# Design review: a 65-residue minibinder against a putative bacterial transcriptional regulator

The target is a putative transcriptional regulator from bacteria, and the sequence shown may be only one domain of it.

Target sequence: MKSFGDRLREARKAAGLTQEQLGFSLGVTKSSISAWENDRETPSFRLLPMLRVVLKRSLDDLVCGHVPSARLQEASPDYALQARDPHEQALLTRYRNMPARRREAVLELLKPDKG
Starting binder: MSEEEIEERIERRLERYMFVYLEMYIESMLRKYGEEPTEEELEEFIERMYKELPIIREELREEEQ

This is the structural model for those sequences.
């Protein structure tokens, strides 16, 4: 099971780029690339479009790899009645499948403000 | 493929990406500090993700076409 960092490193090498060259293409440091590839940080969403272009990989491949869709398809909208938009609803639903300690923290953060 | 079918697929992909990023964030915090993120840290990360969602939605829309 490959991590995001492992997939990023493989895609970078397949594109024939060093960490420094990839960082230059994205406007970030070599240090940032190293942190991503070692799973110590994640790239912000805003960088994903350029990653797709530079590495010539689909976003599904970069972000998700070969994660089985069946488990992720269990995200049901029934669970996120109070979320303000569909993505908040989906996030709440998927988080239910995480360990309980993580699930509780995220659900607490996603609750609407009480008056 | 109809616009509705494309939008539904984009929504499923966005949902999957948000979930993966949340898991990656939690894993990175465990790796760095040996502890899961606090509720405040989770909230800040989730808010950042939601602010950037339009960027990914547009990119996914382009991939679908």
């Amino acid at each position: 099971m490959k991590s995001f960092g492992d997939r990023l490193r493989e895609a970078r090498k397949a594109a024939g780029l060093t960490q420094e060259q990839l960082g230059f293409s994205l406007g970030v440091t070599k240090s940032s690339i190293s942190a991503w590839e070692n799973d110590r940080e994640t790239p912000s969403f805003r960088l994903l479009p350029m990653l797709r272009v530079v590495l010539k990989r689909s976003l599904d491949d970069l972000v998700c790899g070969h994660v089985p869709s069946a488990r992720l398809q269990e995200a049901s909208p029934d669970y996120a009645l109070q979320a303000r938009d569909p993505h908040e609803q989906a996030l709440l639903t998927r988080y239910r499948n995480m360990p309980a300690r993580r699930r509780e923290a995220v659900l607490e953060l996603l609750k609407p403000d009480k008056g | 493929m109809s616009e509705e079918e494309i939008e539904e697929r984009i929504e499923r992909r966005l949902e999957r990406y948000m979930f993966v990023y949340l898991e990656m964030y939690i894993e990175s915090m465990l790796r760095k500090y040996g502890e899961e993120p606090t509720e405040e840290e989770l909230e800040e990360f989730i808010e950042r993700m939601y602010k950037e969602l339009p960027i990914i939605r547009e990119e996914l829309r382009e991939e679908e076409q």

## The site

The binder lays two helices against the target. Helix 1 ran past a target helix carrying Leu59, Asp60, Val63 and Cys64, then reached the loop from Asp39 to Ser44. Helix 2 covered Phe45, Arg46, Leu48, Pro49 and Arg52. At the start, binder Arg13 formed a salt bridge with target Asp60, binder Tyr17 touched Leu59 through Cys64, and binder Tyr21 sat on Pro43, Phe45, Leu48 and Val63.

Every structure here is a model's prediction, and every verdict on binding was computed from those predicted interfaces; nothing was measured. Each design was compared with the running best, which changed only when a design beat it.

## The Arg40–Glu41 loop and the Phe45 helix

The first design combined E8R, E15A, S28R and E52D. Binder Glu8 and Glu15 had no steady target contact. Ser28 touched target Arg40, while Glu52 touched Phe45 and formed a salt bridge with Arg46. The design was predicted to bind far better and became the running best. Arg28 now reached both Arg40 and Glu41, with a salt bridge to Glu41. Asp52 kept contact with Phe45 and Arg46 but lost its salt bridge. The new charge pair at Glu41 may have helped, though the four changes cannot be separated here.

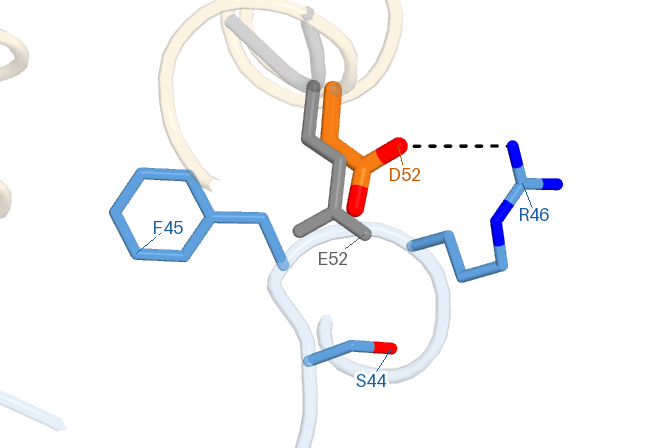
E52D near target Ser44, Phe45 and Arg46, with the old binder laid onto the new pose; the old side chain is gray, the new one orange and the target's residues blue. Each close-up shows one of several predicted models, with close polar atoms joined by dashes; the text counts only contacts that most of the models share.

Next came I56L alone. Binder Ile56 had touched target Phe45, Leu48 and Pro49. Predicted binding was improved, so Leu56 was carried forward. It kept Phe45 and Leu48 but let go of Pro49. Both side chains are greasy and equal in size, and the contacts don't explain the gain.

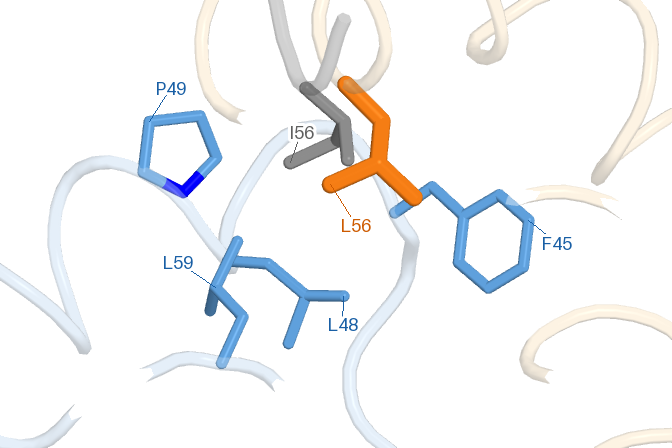
I56L near target Phe45, Leu48, Pro49 and Leu59.

A15E, D52E, I55V and E59D were then tried together. Binder Ala15 had touched target Leu110, Asp52 had touched Phe45 and Arg46, Ile55 had touched Arg46 and Pro49, and Glu59 had contacted Pro49 and paired with Arg52. Predicted binding was about unchanged, and the running best stayed. Glu52 regained a salt bridge with Arg46 and Asp59 kept the one with Arg52, but Glu15 lost its contact and the smaller Val55 only grazed its neighbors. Small gains and losses may have cancelled out.

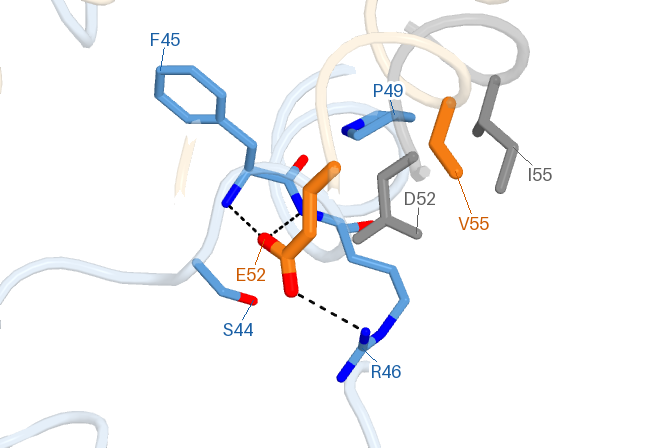
D52E and I55V near target Ser44, Phe45, Arg46 and Pro49.

## The charged loop and the rim at Arg52

R28Y changed the binder residue that had been touching target Arg40 and Glu41. Alone, it was predicted to bind far worse, and it was dropped. Tyr28 still met Arg40 but no longer Glu41. The likely reason is the loss of a positive charge beside an acidic residue.

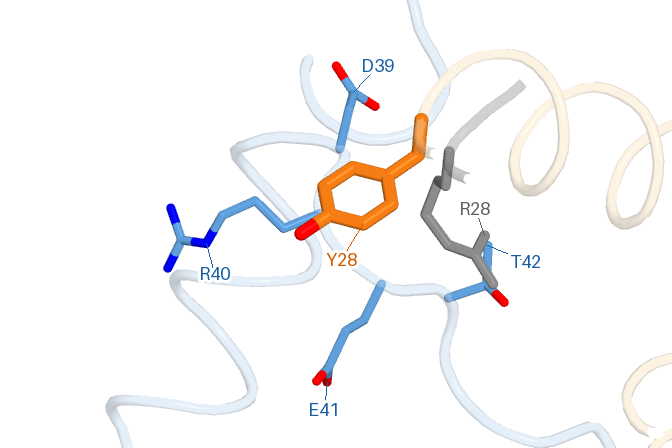
R28Y near target Asp39, Arg40, Glu41 and Thr42.

M49F and E59V changed two positions on helix 2. Binder Met49 had touched target Phe45, and Glu59 had rested on Pro49 and Arg52 with a salt bridge to Arg52. The pair came out behind in the prediction, leaving the running best in place. Phe49 still touched Phe45, and Val59 touched Pro49, Arg52 and Leu59. However, binder Met18 and Leu53 both lost Phe45, which may account for the fall. Which change caused it is unresolved.

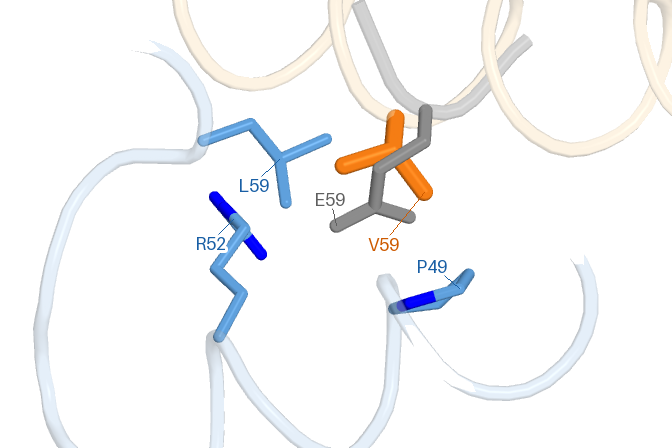
E59V near target Pro49, Arg52 and Leu59.

## The edge at Arg102 and Leu109

E43Q replaced a binder glutamate that had formed a salt bridge with target Arg102. Predicted affinity was about the same, so the running best was kept. Gln43 had no steady target contact, which suggests that this charge pair contributed little.

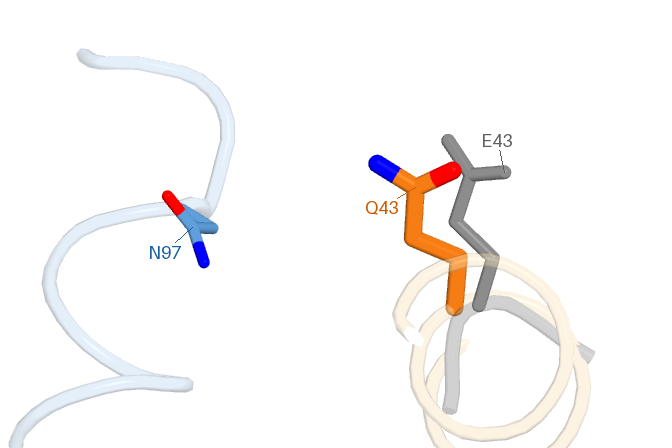
E43Q near target Asn97, with the old binder laid onto the new pose.

Y50V replaced a binder tyrosine that had touched target Leu109. This too left predicted binding about where it was, and the change was not kept. Val50 was too small to hold a steady contact, so the tyrosine's touch on Leu109 was probably worth little.

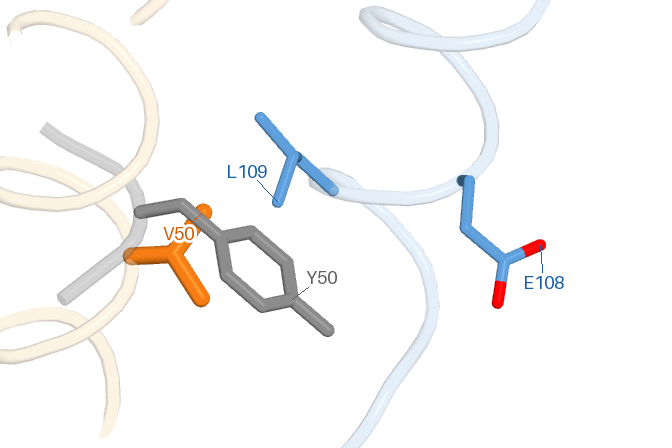
Y50V near target Glu108 and Leu109.

## The Asp60–Val63 helix and the Pro43 loop

Y17W and L30D were paired. Binder Tyr17 had touched target Leu59, Asp60, Val63 and Cys64, with hydrogen bonds to both the backbone and the side chain of Asp60; Leu30 had no steady target contact. The design underperformed in silico and was set aside. Trp17 kept the hydrogen bond to the Asp60 side chain but lost the one to its backbone, along with the Cys64 contact. Those losses may explain the result, though L30D cannot be cleared.

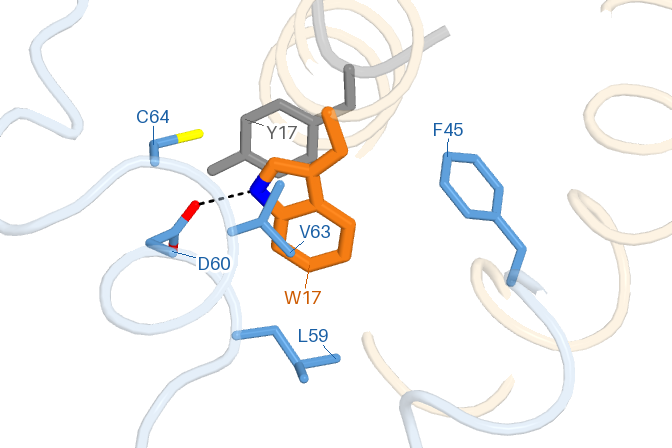
Y17W near target Phe45, Leu59, Asp60, Val63 and Cys64.

R13F, Y21Q, E27F and E43F changed four positions at once. Binder Arg13 had paired with target Asp60. Tyr21 had covered Thr42, Pro43, Phe45 and Val63 and hydrogen-bonded to the backbone of Pro43. Glu27 had only brushed His87, and Glu43 had paired with Arg102. Predicted affinity fell sharply, and the running best stood. The model no longer placed the binder with confidence, so there are no new contacts to read. Losing the positive charge opposite Asp60 and the aromatic ring at 21 are both plausible causes, but the group cannot be untangled.

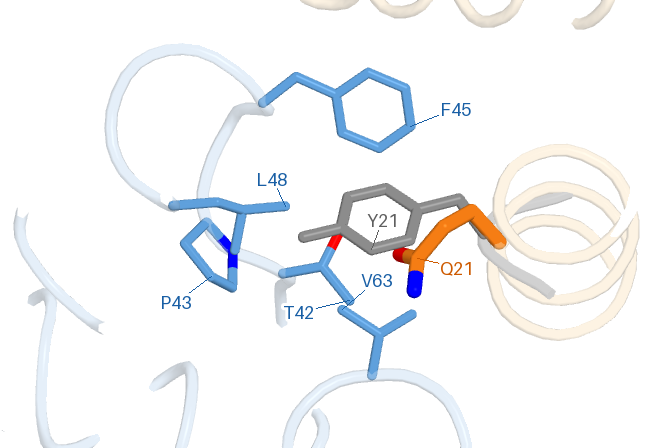
Y21Q near target Thr42, Pro43, Phe45, Leu48 and Val63, with the variant laid onto the earlier design's pose.

## Back along the loop to Phe45

R28S, made alone, returned binder position 28 to the starting residue, giving up the arginine that touched target Arg40 and Glu41. It was predicted to bind worse, though the drop was smaller than with Tyr28, and Arg28 was retained. Ser28 only grazed Arg40. The short, uncharged side chain offered nothing to Glu41, the likely cost.

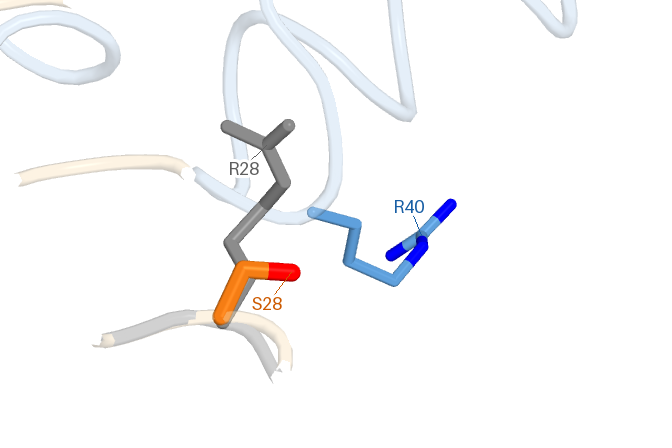
R28S near target Arg40, with the old binder laid onto the new pose.

R8K, F45Y, L56R and E62Y followed as a group. Binder Arg8 and Phe45 had no steady target contact, Leu56 had covered target Phe45 and Leu48, and Glu62 had just reached Arg52. The group was predicted to bind far worse and was rejected. Arg56 and Tyr62 had no steady contact, and Tyr45 only skimmed Thr42. Putting a charged side chain where a greasy one had met Phe45 and Leu48 is the likeliest problem, but it was not tested alone.

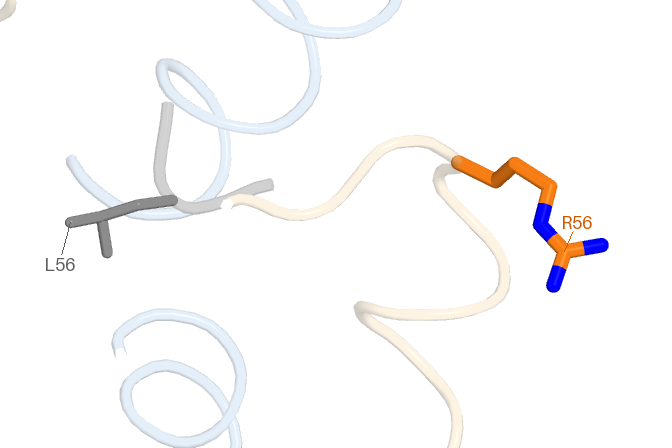
L56R with the old binder laid onto the new pose; no target residue lies close enough to be drawn.

## The Leu91–Leu110 side and its surroundings

E11Y and F19W were made together. Binder Glu11 had lightly met target Leu109 and Asp113, and Phe19 had touched Leu91, Leu92 and Leu110. The prediction showed no real difference, and neither change was adopted. Tyr11 contacted Leu110 and Lys111, while Trp19 exchanged Leu110 for Leu81. One large aromatic seems to have served about as well as another at 19.

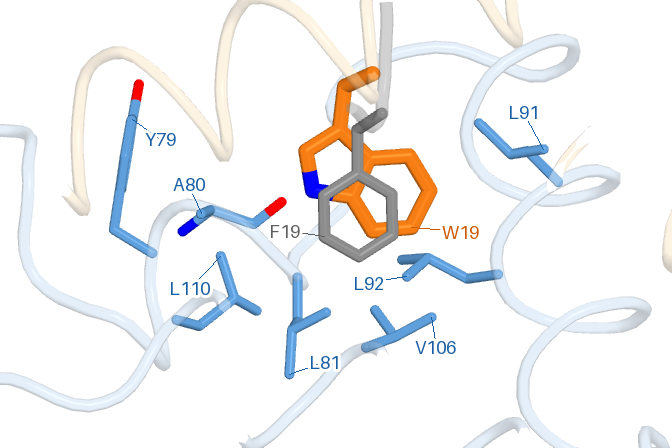
F19W near target Tyr79, Ala80, Leu81, Leu91, Leu92, Val106 and Leu110.

E23Q was combined with R28S. Binder Glu23 had no steady target contact, and Arg28 again had Arg40 and Glu41 to lose. Predicted binding was reduced, so both were left out. Gln23 lightly met Asp85, and Ser28 held only Arg40. Binder Lys32 gained a salt bridge with Glu41, yet this evidently did not make up for Arg28. The fall agrees with that of R28S alone.

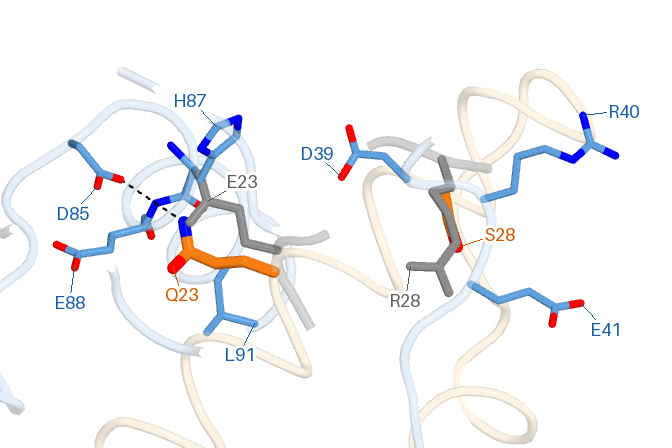
E23Q and R28S near target Asp39, Arg40, Glu41, Asp85, His87, Glu88 and Leu91.

E11R and E59L changed binder Glu11, with its light touches on target Leu109 and Asp113, and Glu59, with its salt bridge to Arg52. The design was predicted to bind about as well as the running best, which remained. Arg11 met Leu110 and Lys111; Leu59 touched Pro49, Arg52 and target Leu59. Greasy contact may have offset the lost charge pair.

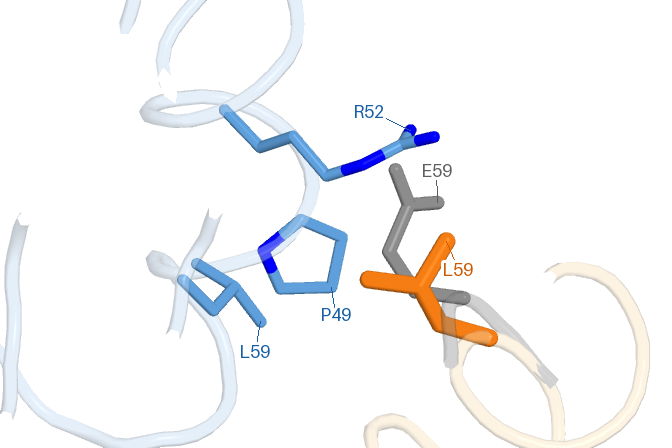
E59L near target Pro49, Arg52 and Leu59.

R16Y replaced a binder arginine that had touched target Cys64. Predicted affinity neither rose nor fell appreciably, and Arg16 stayed. Tyr16 kept Cys64 and added His87, Ala90, Leu91 and Arg94, while binder Arg12 gained salt bridges with Asp85 and Glu88. The contacts do not explain why so much added contact brought no predicted gain.

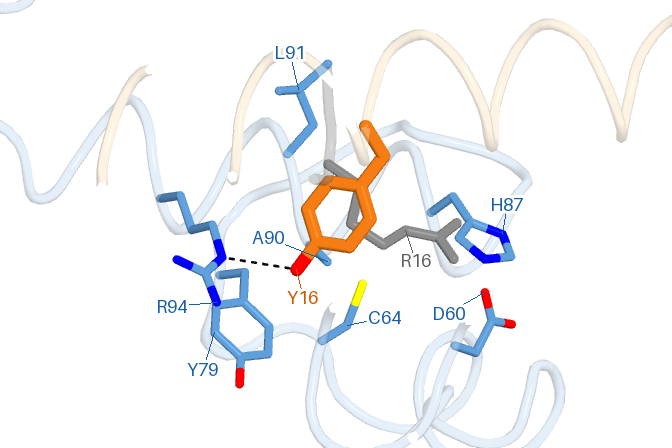
R16Y near target Asp60, Cys64, Tyr79, His87, Ala90, Leu91 and Arg94.

## The Phe4–Thr42 end and helix 2 again

M24P and E27S altered helix 1. Binder Met24 had touched target Phe4 and Thr42, and Glu27 had brushed His87. The design was predicted to bind far worse and was discarded. Confidence in the binder's placement was lost, leaving no contacts to compare. Proline tends to break helices, so M24P is the likelier culprit.

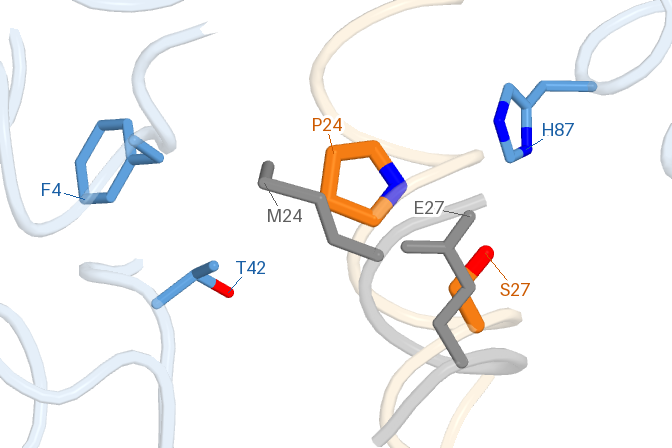
M24P and E27S near target Phe4, Thr42 and His87, with the variant laid onto the earlier design's pose.

M49L and E59G revisited helix 2. Binder Met49 had touched target Phe45, and Glu59 had contacted Pro49 and paired with Arg52. This design outperformed the running best in silico, and both changes were kept. Leu49 still met Phe45, while Gly59 only skimmed Pro49 and Arg52. The salt bridge to Arg52 therefore seems dispensable, but the gain cannot be assigned to either change.

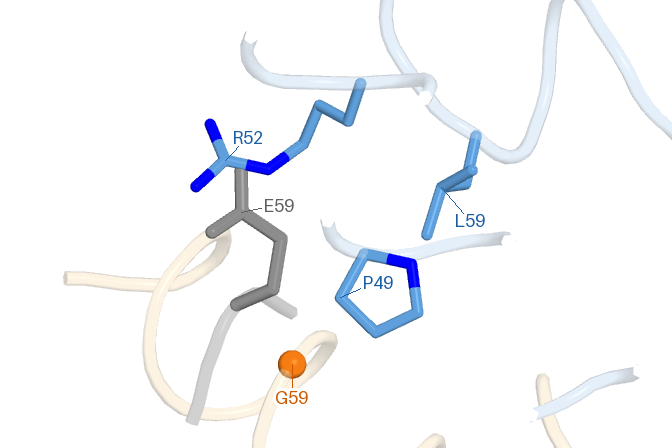
E59G near target Pro49, Arg52 and Leu59.

## The final interface

This last design was the best overall, predicted to bind far better than the start. It carries E8R, E15A, S28R, M49L, E52D, I56L and E59G.

Final binder: MSEEEIERRIERRLARYMFVYLEMYIERMLRKYGEEPTEEELEEFIERLYKDLPILREGLREEEQ

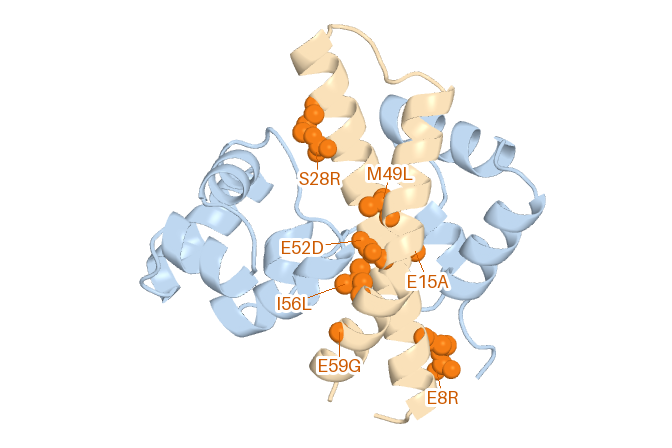
The whole final complex, with the target pale blue, the binder pale orange and the side chains that differ from the start shown as orange spheres.

## What this target wants from a binder

The predictions favor a positive charge at binder position 28, facing target Glu41. This is the best-supported lesson: tyrosine and serine each did worse as single changes, and serine did so again beside E23Q.

They also favor a greasy helix 2 face over target Phe45 and Leu48. Leucine at 56 beat isoleucine on its own, and arginine there belonged to a group that fell badly. Leucine at 49 came with a gain and phenylalanine with a loss, each alongside a change at 59.

On helix 1, the modelled interface relies on tyrosines at 17 and 21, the first meeting Leu59 through Cys64 and the second the Pro43 loop, with Arg13 paired to Asp60. Replacing them went with losses, but always in company. Proline at 24 is best avoided within the helix.

Elsewhere there is room to vary. Positions 16, 43 and 50 each accepted a single change with little predicted effect, and 11 and 19 did so in pairs. Position 59 does not appear to need its salt bridge with Arg52: leucine was neutral and glycine came with a gain, though valine came with a loss. More contacts, or more salt bridges at the rim, did not reliably mean better predicted binding.